The target is a bacterial protein containing a calcineurin-like phosphoesterase domain, and the binder is a nanobody of 124 residues.

Target sequence: MAGRTFATGDIHGDLDALLRVEKQLPTLDRGDTLVFLGDYVDRGPSSAQVIEHLRSLPSRTPAKVVTLRGNHEDAWLRVIDQGWPEFVGPVSHGCREALESYIGKVDDPLGDALQMVLHAGAFFPLDVVKWMRSLPIYFEDEHAIYVHAGLDKDANGFLHPADTPTPAALLWQRDVEFFRSYRGKRIVFGHTVTECLPEELSSYTPDDPSDMWAGPCTIGLDTGAGKGGFLTTIELPSLKVFESR

Starting nanobody: QVQLQESGGGLVQAGGSLRLSCAASGRTFSIEAIGWFRQAPGKEREFVATVRWLSGRTVYADFVKGRFTLSRDNAKNMVYLQMNSLKPEDTAVYYCGASAWYSRRVEVEDMAYWGQGTQVTVSS

This is the structural model for those sequences.
Amino acid sequence: MAGRTFATGDIHGDLDALLRVEKQLPTLDRGDTLVFLGDYVDRGPSSAQVIEHLRSLPSRTPAKVVTLRGNHEDAWLRVIDQGWPEFVGPVSHGCREALESYIGKVDDPLGDALQMVLHAGAFFPLDVVKWMRSLPIYFEDEHAIYVHAGLDKDANGFLHPADTPTPAALLWQRDVEFFRSYRGKRIVFGHTVTECLPEELSSYTPDDPSDMWAGPCTIGLDTGAGKGGFLTTIELPSLKVFESR
Amino acid sequence: QVQLQESGGGLVQAGGSLRLSCAASGRTFSIEAIGWFRQAPGKEREFVATVRWLSGRTVYADFVKGRFTLSRDNAKNMVYLQMNSLKPEDTAVYYCGASAWYSRRVEVEDMAYWGQGTQVTVSS
Repeated sequence: MAGRTFATGDIHGDLDALLRVEKQLPTLDRGDTLVFLGDYVDRGPSSAQVIEHLRSLPSRTPAKVVTLRGNHEDAWLRVIDQGWPEFVGPVSHGCREALESYIGKVDDPLGDALQMVLHAGAFFPLDVVKWMRSLPIYFEDEHAIYVHAGLDKDANGFLHPADTPTPAALLWQRDVEFFRSYRGKRIVFGHTVTECLPEELSSYTPDDPSDMWAGPCTIGLDTGAGKGGFLTTIELPSLKVFESR
Repeated sequence: QVQLQESGGGLVQAGGSLRLSCAASGRTFSIEAIGWFRQAPGKEREFVATVRWLSGRTVYADFVKGRFTLSRDNAKNMVYLQMNSLKPEDTAVYYCGASAWYSRRVEVEDMAYWGQGTQVTVSS
């Protein structure tokens, strides 16, 4: 008998939303799995606390805990390894909020020393960097494939994550063809805010584009936590939905 | 990396029309929003219109007042701005801009990639 799986969308530093959803979950047991789809950091105020909450979660629940890499964790690893000013600089990316979650709010403009720290990702503790490097790119159980962005494709169709030659697509893609045409084993994904997905293709929320997005074989869970929206968790196979709002 | 190339600018008389095109290349599957911005001499670059790449939802600046229409063709990686009822105050360099990251309200500051710009001159 397969256990339940609870999949949670992008958190983006919104610890309050995370805790509100957690309070709604049923009592978990050793047959259960918690899957987090990535993007734990940036934008919201509590990136550091979200990271520590998730890192300690395996010791606080009997359920299996799976924390996937999101494109924001992947981007910070690139910043740390080689720099990436185009990711760090724009205000809307919320990188300053990640810095401030570790050191406290600072006045505008950032001084030269703090700019160097920000652009090097040097404010992340070493053990957090190690944790981010360890994050898997996908997870699969009998209910679904769980991935941050979606699947890549070749001339023969959409690829299983294990067969994907360039894992970056699994973290970064917003390929219209995936959302329109994918058919197969259910994919649960985050990354693209649901109000930005083709609303006519969703069977779940035709009247509320900000809600969870559900294609024939796909479930989109990025309902905008840390970005002015809310956090969504879905239970599989029941399809029961939990929201921080 | 996304590269953007504008075309379609030129000289037109007031009341006339122009159609601007923006061709996107590179990692275009990562685009979240794309659109048009303009900069008149001595002024700051300002928002004109954007479209969410996947949903097709558009937002226009108030000064457009139905005169401009934005459309996109994902298959061709193209974005178009149909400009009708042009006025001399529409004279500016028009830039295509693209973001790879969500922002609730897409602004000049959210653009990660810019084209070179195309001049639009509206004569009286």

Residues are numbered sequentially along each chain, without an antibody scheme. All structures and binding effects were evaluated by computation, and none was measured.

The site spanned helices and loops around target Arg174. In the starting model, the binder's CDR1 lay against that arginine, and CDR2 reached target Val176, Phe179 and Cys196. CDR3 met an aromatic patch of target His72, Phe87, His93 and Trp172, as well as the stretch around Val193. Each mutant was built on the best design so far, called the reference.

## Mutant 1: S55R

S55R appeared strongly detrimental to predicted binding and was dropped. Binder Ser55, in CDR2, had rested against target Cys196, with a hydrogen bond between their backbones. The mutant could not be placed reliably, so its contacts were unknown. A long side chain may have disturbed this close approach.

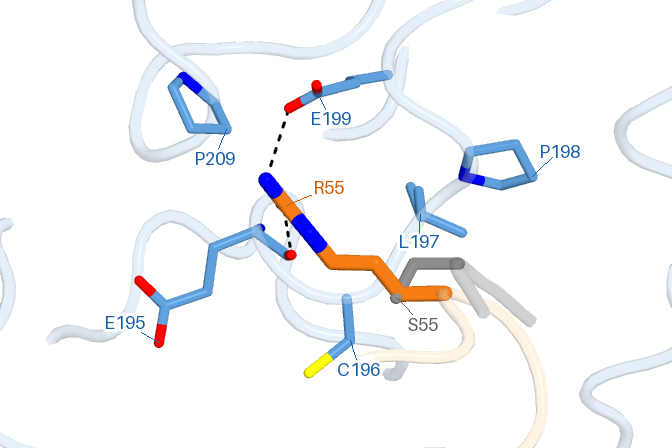
S55R near target Glu195, Cys196 and Glu199, with the old side chain gray, the new one orange and target residues blue. Each close-up shows one of several predicted models, with close polar atoms joined by dashes; the text follows the consensus of the predictions, so the two can differ.

## Mutant 2: W101N/R104T

Computationally, the binder carrying W101N/R104T bound far less favorably than the reference and was discarded. In CDR3, Trp101 had filled the target's aromatic patch, while Arg104 only grazed target Glu195 and Lys227 to Gly229. No dependable pose emerged. Replacing a large ring with a small polar amide was the likelier cause, though the mutations were not separated.

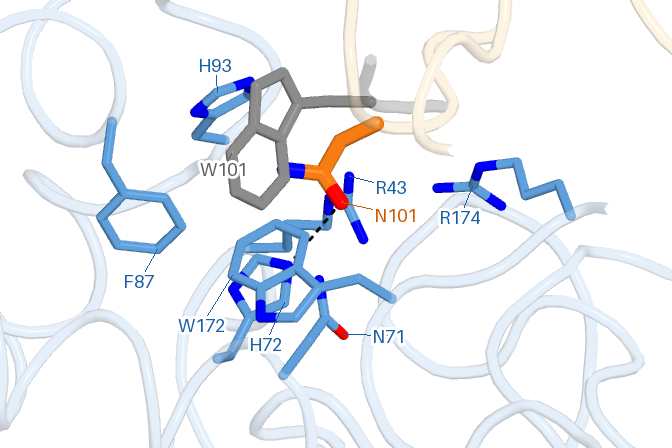
W101N among target His72, Phe87, His93 and Trp172.

## Mutant 3: E32Y

Against the reference, the E32Y variant lost heavily on predicted affinity and was not kept. Glu32, in CDR1, had lain against target Arg174, and the mutant had no trustworthy pose. Tyrosine removed a negative charge beside the arginine and added bulk, either of which could have mattered.

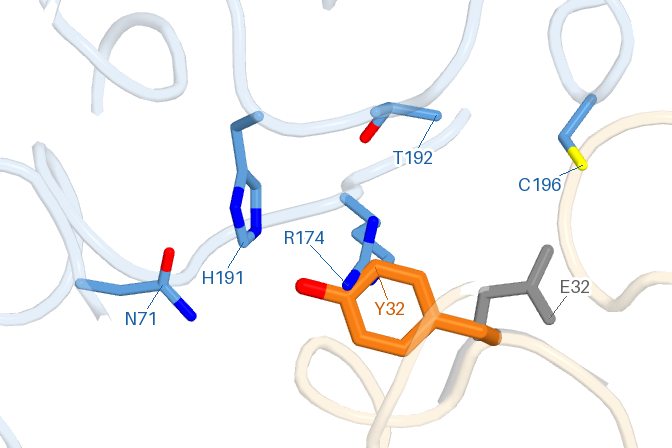
E32Y laid onto the earlier design's pose, near target Arg174, Thr192 and Cys196.

## Mutant 4: S55N/Y102R

The S55N/Y102R variant's modelled affinity was much lower than the reference's, and it was set aside. Ser55 had adjoined target Cys196. Tyr102, in CDR3, had touched target Val193, Cys196 and Lys227, hydrogen-bonding to Glu195 and, through its backbone, to Arg43. Both mutations altered the surface facing Cys196, but the resulting pose was too uncertain to show what either did.

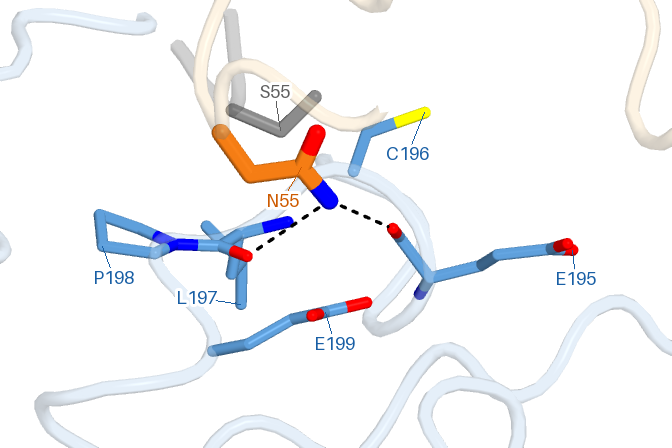
S55N beside target Glu195 through Glu199.

## Mutant 5: S103F

If tested, S103F would be expected to come out level with the reference, which was retained. Serine and phenylalanine at this CDR3 position both merely brushed target Ser92, so the ring found little to cover. Elsewhere, binder Glu32 gained a salt bridge to target Arg174 and binder Leu54 reached target Pro198, without apparent benefit.

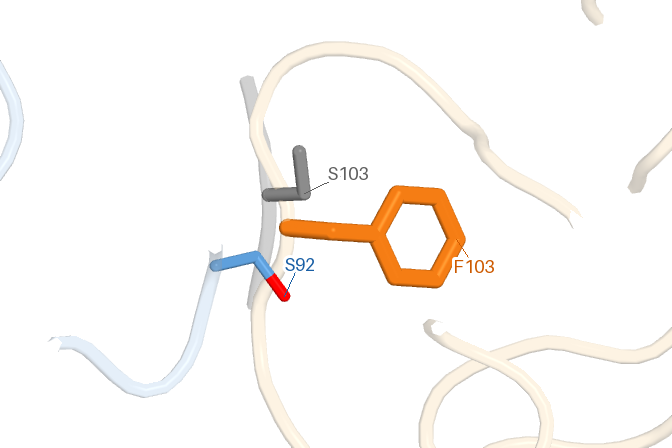
S103F next to target Ser92.

## Mutant 6: R52V

R52V appeared inconsequential for predicted binding and was not adopted. Valine kept the contact that Arg52, in CDR2, had made with target Cys196, suggesting that the positive charge was dispensable. New salt bridges, from binder Glu32 to target Arg174 and binder Arg104 to target Glu195, brought no net gain.

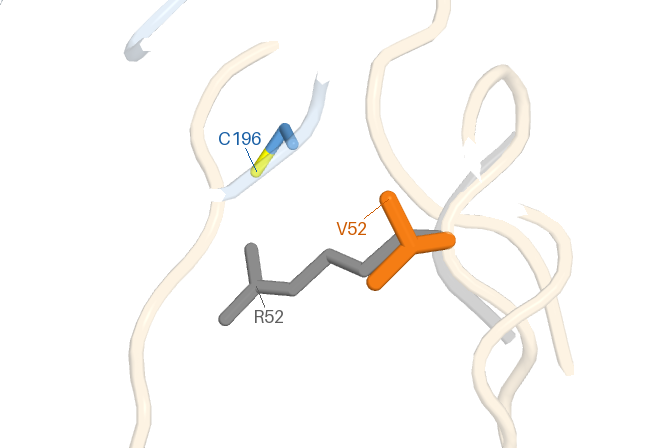
R52V next to target Cys196.

## Mutant 7: R104P

Computationally, the binder carrying R104P bound more favorably than the reference and replaced it. Arg104 had only skimmed target Glu195, Lys227, Gly228 and Gly229, and proline made no lasting contact, so the contacts did not explain the gain. Proline may have stiffened CDR3, or removing a positive charge near target Lys227 may have helped.

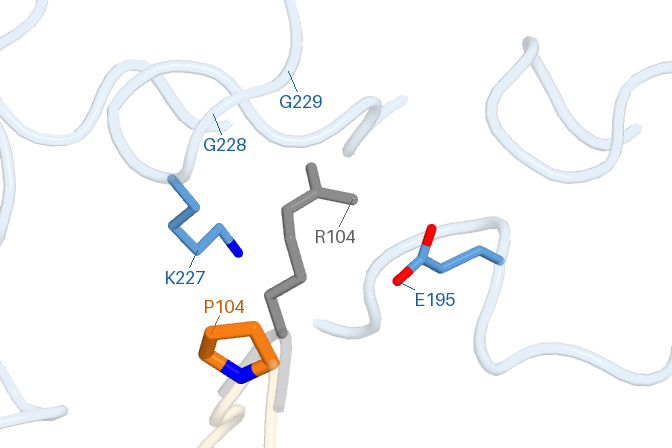
R104P near target Glu195, Lys227, Gly228 and Gly229.

## Mutant 8: E32L

Against the reference, the E32L variant lost on predicted affinity and was dropped. Leucine still touched target Arg174 and also reached Cys196. Binder Arg52 gained a salt bridge to target Glu195, and binder Trp101 a hydrogen bond to target His93. However, Trp101 lost touch with target Trp84, as did binder Phe29 with target Ala169. Together with E32Y, this suggested that an uncharged side chain was a poor partner for Arg174.

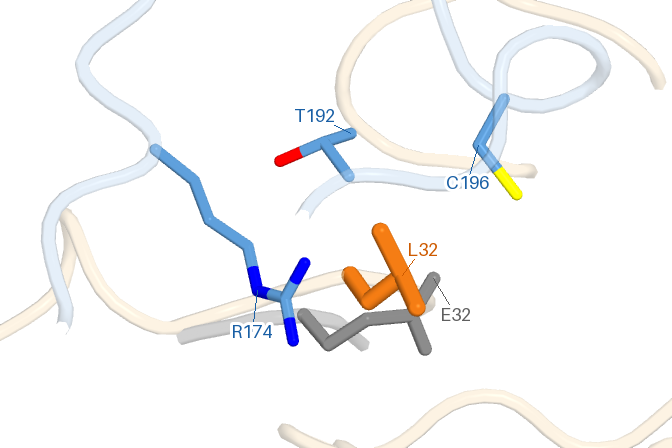
E32L near target Arg174, Thr192 and Cys196.

## Mutant 9: R27M/W101F

The R27M/W101F variant's modelled affinity was higher than the reference's, and both mutations were carried forward. Arg27, in CDR1, had sat close to target Arg78, and methionine removed that pairing of like charges while making no persistent contact itself. Phe101 preserved the tryptophan's contacts with target Trp84, Phe87, His93 and Trp172. Relief of repulsion or a better ring fit could have been responsible, but neither mutation was tried alone.

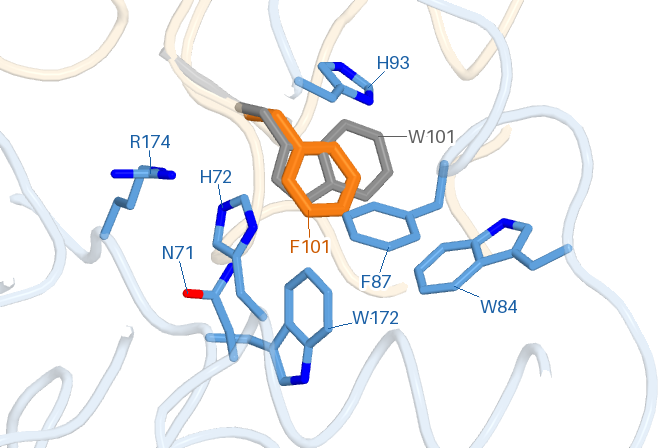
W101F among target Trp84, Phe87, His93 and Trp172.

## Mutant 10: E32D

If tested, E32D would be expected to match the reference, so Glu32 stayed. Aspartate remained against target Arg174 despite being shorter. Since tyrosine and leucine had both fared worse here, negative charge seemed more important than exact reach.

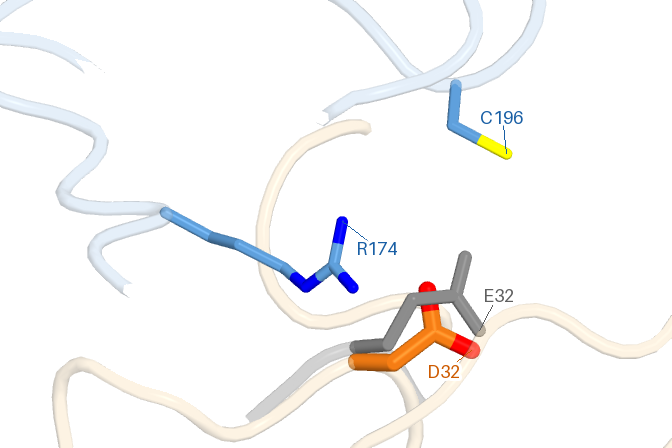
E32D near target Arg174 and Cys196.

## Mutant 11: Y102H

Y102H appeared detrimental to predicted binding and was not kept. Histidine retained the backbone hydrogen bond to target Arg43 and the contact with Val193, but no longer reached Cys196 or Lys227. The smaller, more polar ring probably covered too little of this surface.

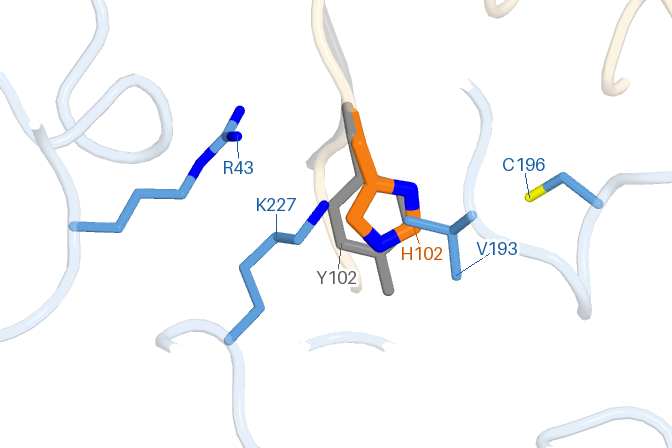
Y102H near target Arg43, Val193, Cys196 and Lys227.

## Mutant 12: A100I

Computationally, the binder carrying A100I bound more favorably than the reference and took its place. Ala100, in CDR3, had contributed a backbone hydrogen bond to target Arg174. Isoleucine kept this bond and also leaned against target Trp84. The branched hydrocarbon presumably buried aromatic surface that alanine was too short to reach.

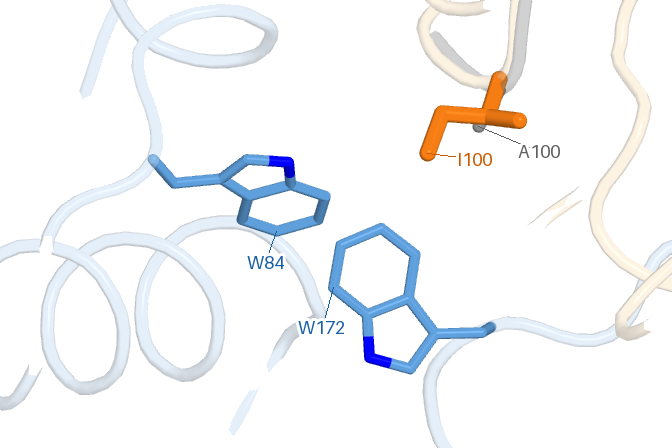
A100I beside target Trp84 and Trp172.

## Mutant 13: S55R/E109D

Against the reference, the S55R/E109D variant lost on predicted affinity and was discarded. Arg55 formed a salt bridge with target Glu199 and a hydrogen bond to the Glu195 backbone. It still touched target Cys196, but serine's backbone bond to that residue was gone. Binder Arg52 also lost target Cys196, and framework Asn74 lost target Val176. Position 109, in CDR3, stayed marginal near target Pro90. Given the earlier result for S55R alone, the arginine had probably unseated CDR2 at a cost that its new bonds did not repay.

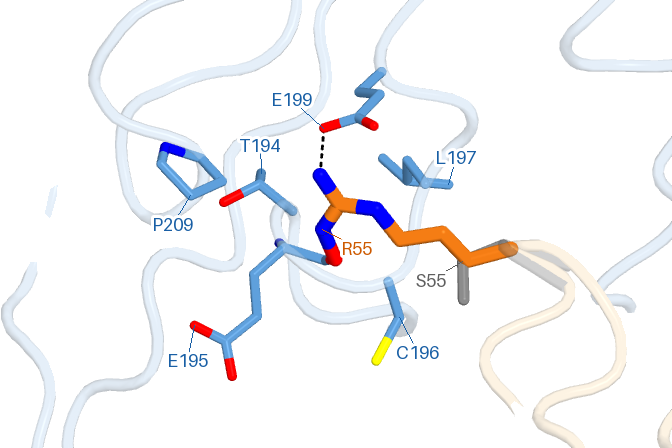
S55R near target Glu195, Cys196 and Glu199.

## Mutant 14: S30Y

The S30Y variant's modelled affinity was far lower than the reference's, and it was set aside. In the reference, CDR1 Ser30 only lightly touched target Trp172 and Arg174. Tyrosine settled against Trp172, but binder Leu54 lost target Thr192 and binder Asn74 lost target Val176. The ring may have gained its contact by shifting the rest of the nanobody.

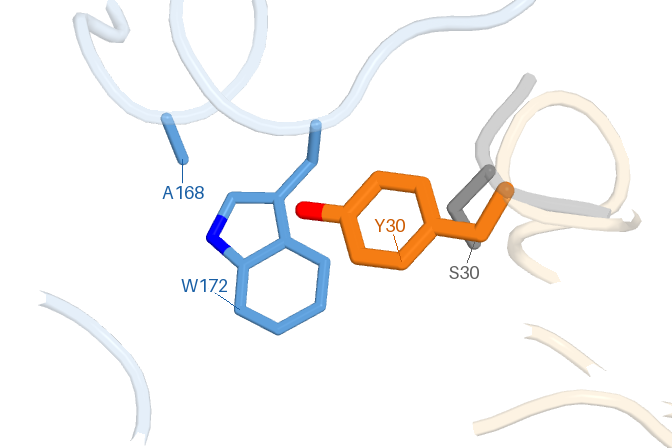
S30Y beside target Ala168 and Trp172.

## Mutant 15: S55Y/Y102R

If tested, S55Y/Y102R would be expected to fall far behind the reference, which was retained. Ser55 had bonded to the backbone of target Cys196, and Tyr102 had covered target Val193, Cys196 and Lys227. The mutant gave no reliable pose. Bulk at 55 and positive charge near target Arg43 and Lys227 were both plausible causes, but could not be told apart.

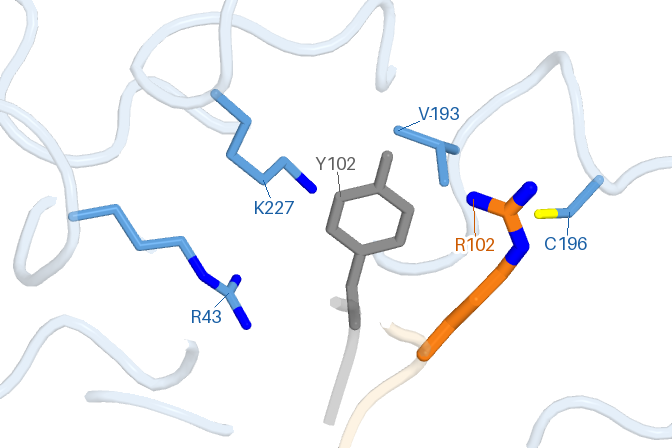
Y102R near target Arg43, Val193, Cys196 and Lys227.

## The resulting design

The best design was mutant 12, carrying R27M/A100I/W101F/R104P. It was predicted to bind far better than the starting nanobody, with a confidently modelled interface.

Final sequence: QVQLQESGGGLVQAGGSLRLSCAASGMTFSIEAIGWFRQAPGKEREFVATVRWLSGRTVYADFVKGRFTLSRDNAKNMVYLQMNSLKPEDTAVYYCGASIFYSPRVEVEDMAYWGQGTQVTVSS

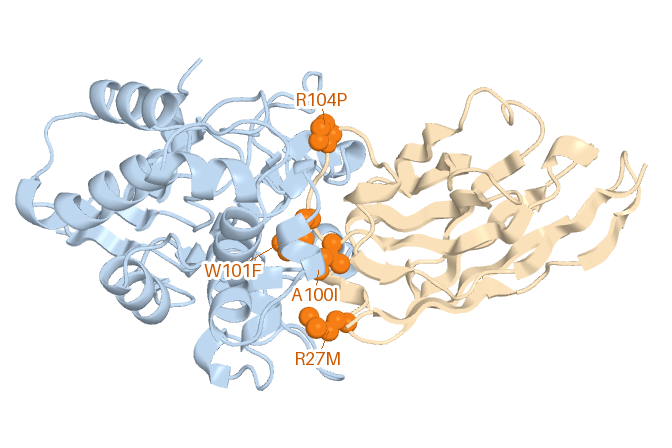
The final complex, with the target pale blue, the binder pale orange and side chains that differ from the start as orange spheres.

The predictions favored a hydrophobic CDR3: isoleucine at binder position 100 against target Trp84, an aromatic ring at 101 in the patch around target Phe87 and Trp172, and tyrosine at 102 across target Val193, Cys196 and Lys227. They also favored an acid at binder 32 beside target Arg174, and small serines at 30 and 55. Proline was preferred to arginine at 104, and methionine at 27 helped or was tolerated alongside Phe101. Binder positions 52 and 103 accepted the substitutions tried.

Binder Phe29, Leu54, Asn74 and Asp110 also supported the modelled interface but were never varied. Overall, the predictions favored preserving the backbone hydrogen bonds to target Arg43, Arg174 and Cys196, while avoiding bulk at binder 30 or 55, loss of charge at 32, and a smaller ring at 102.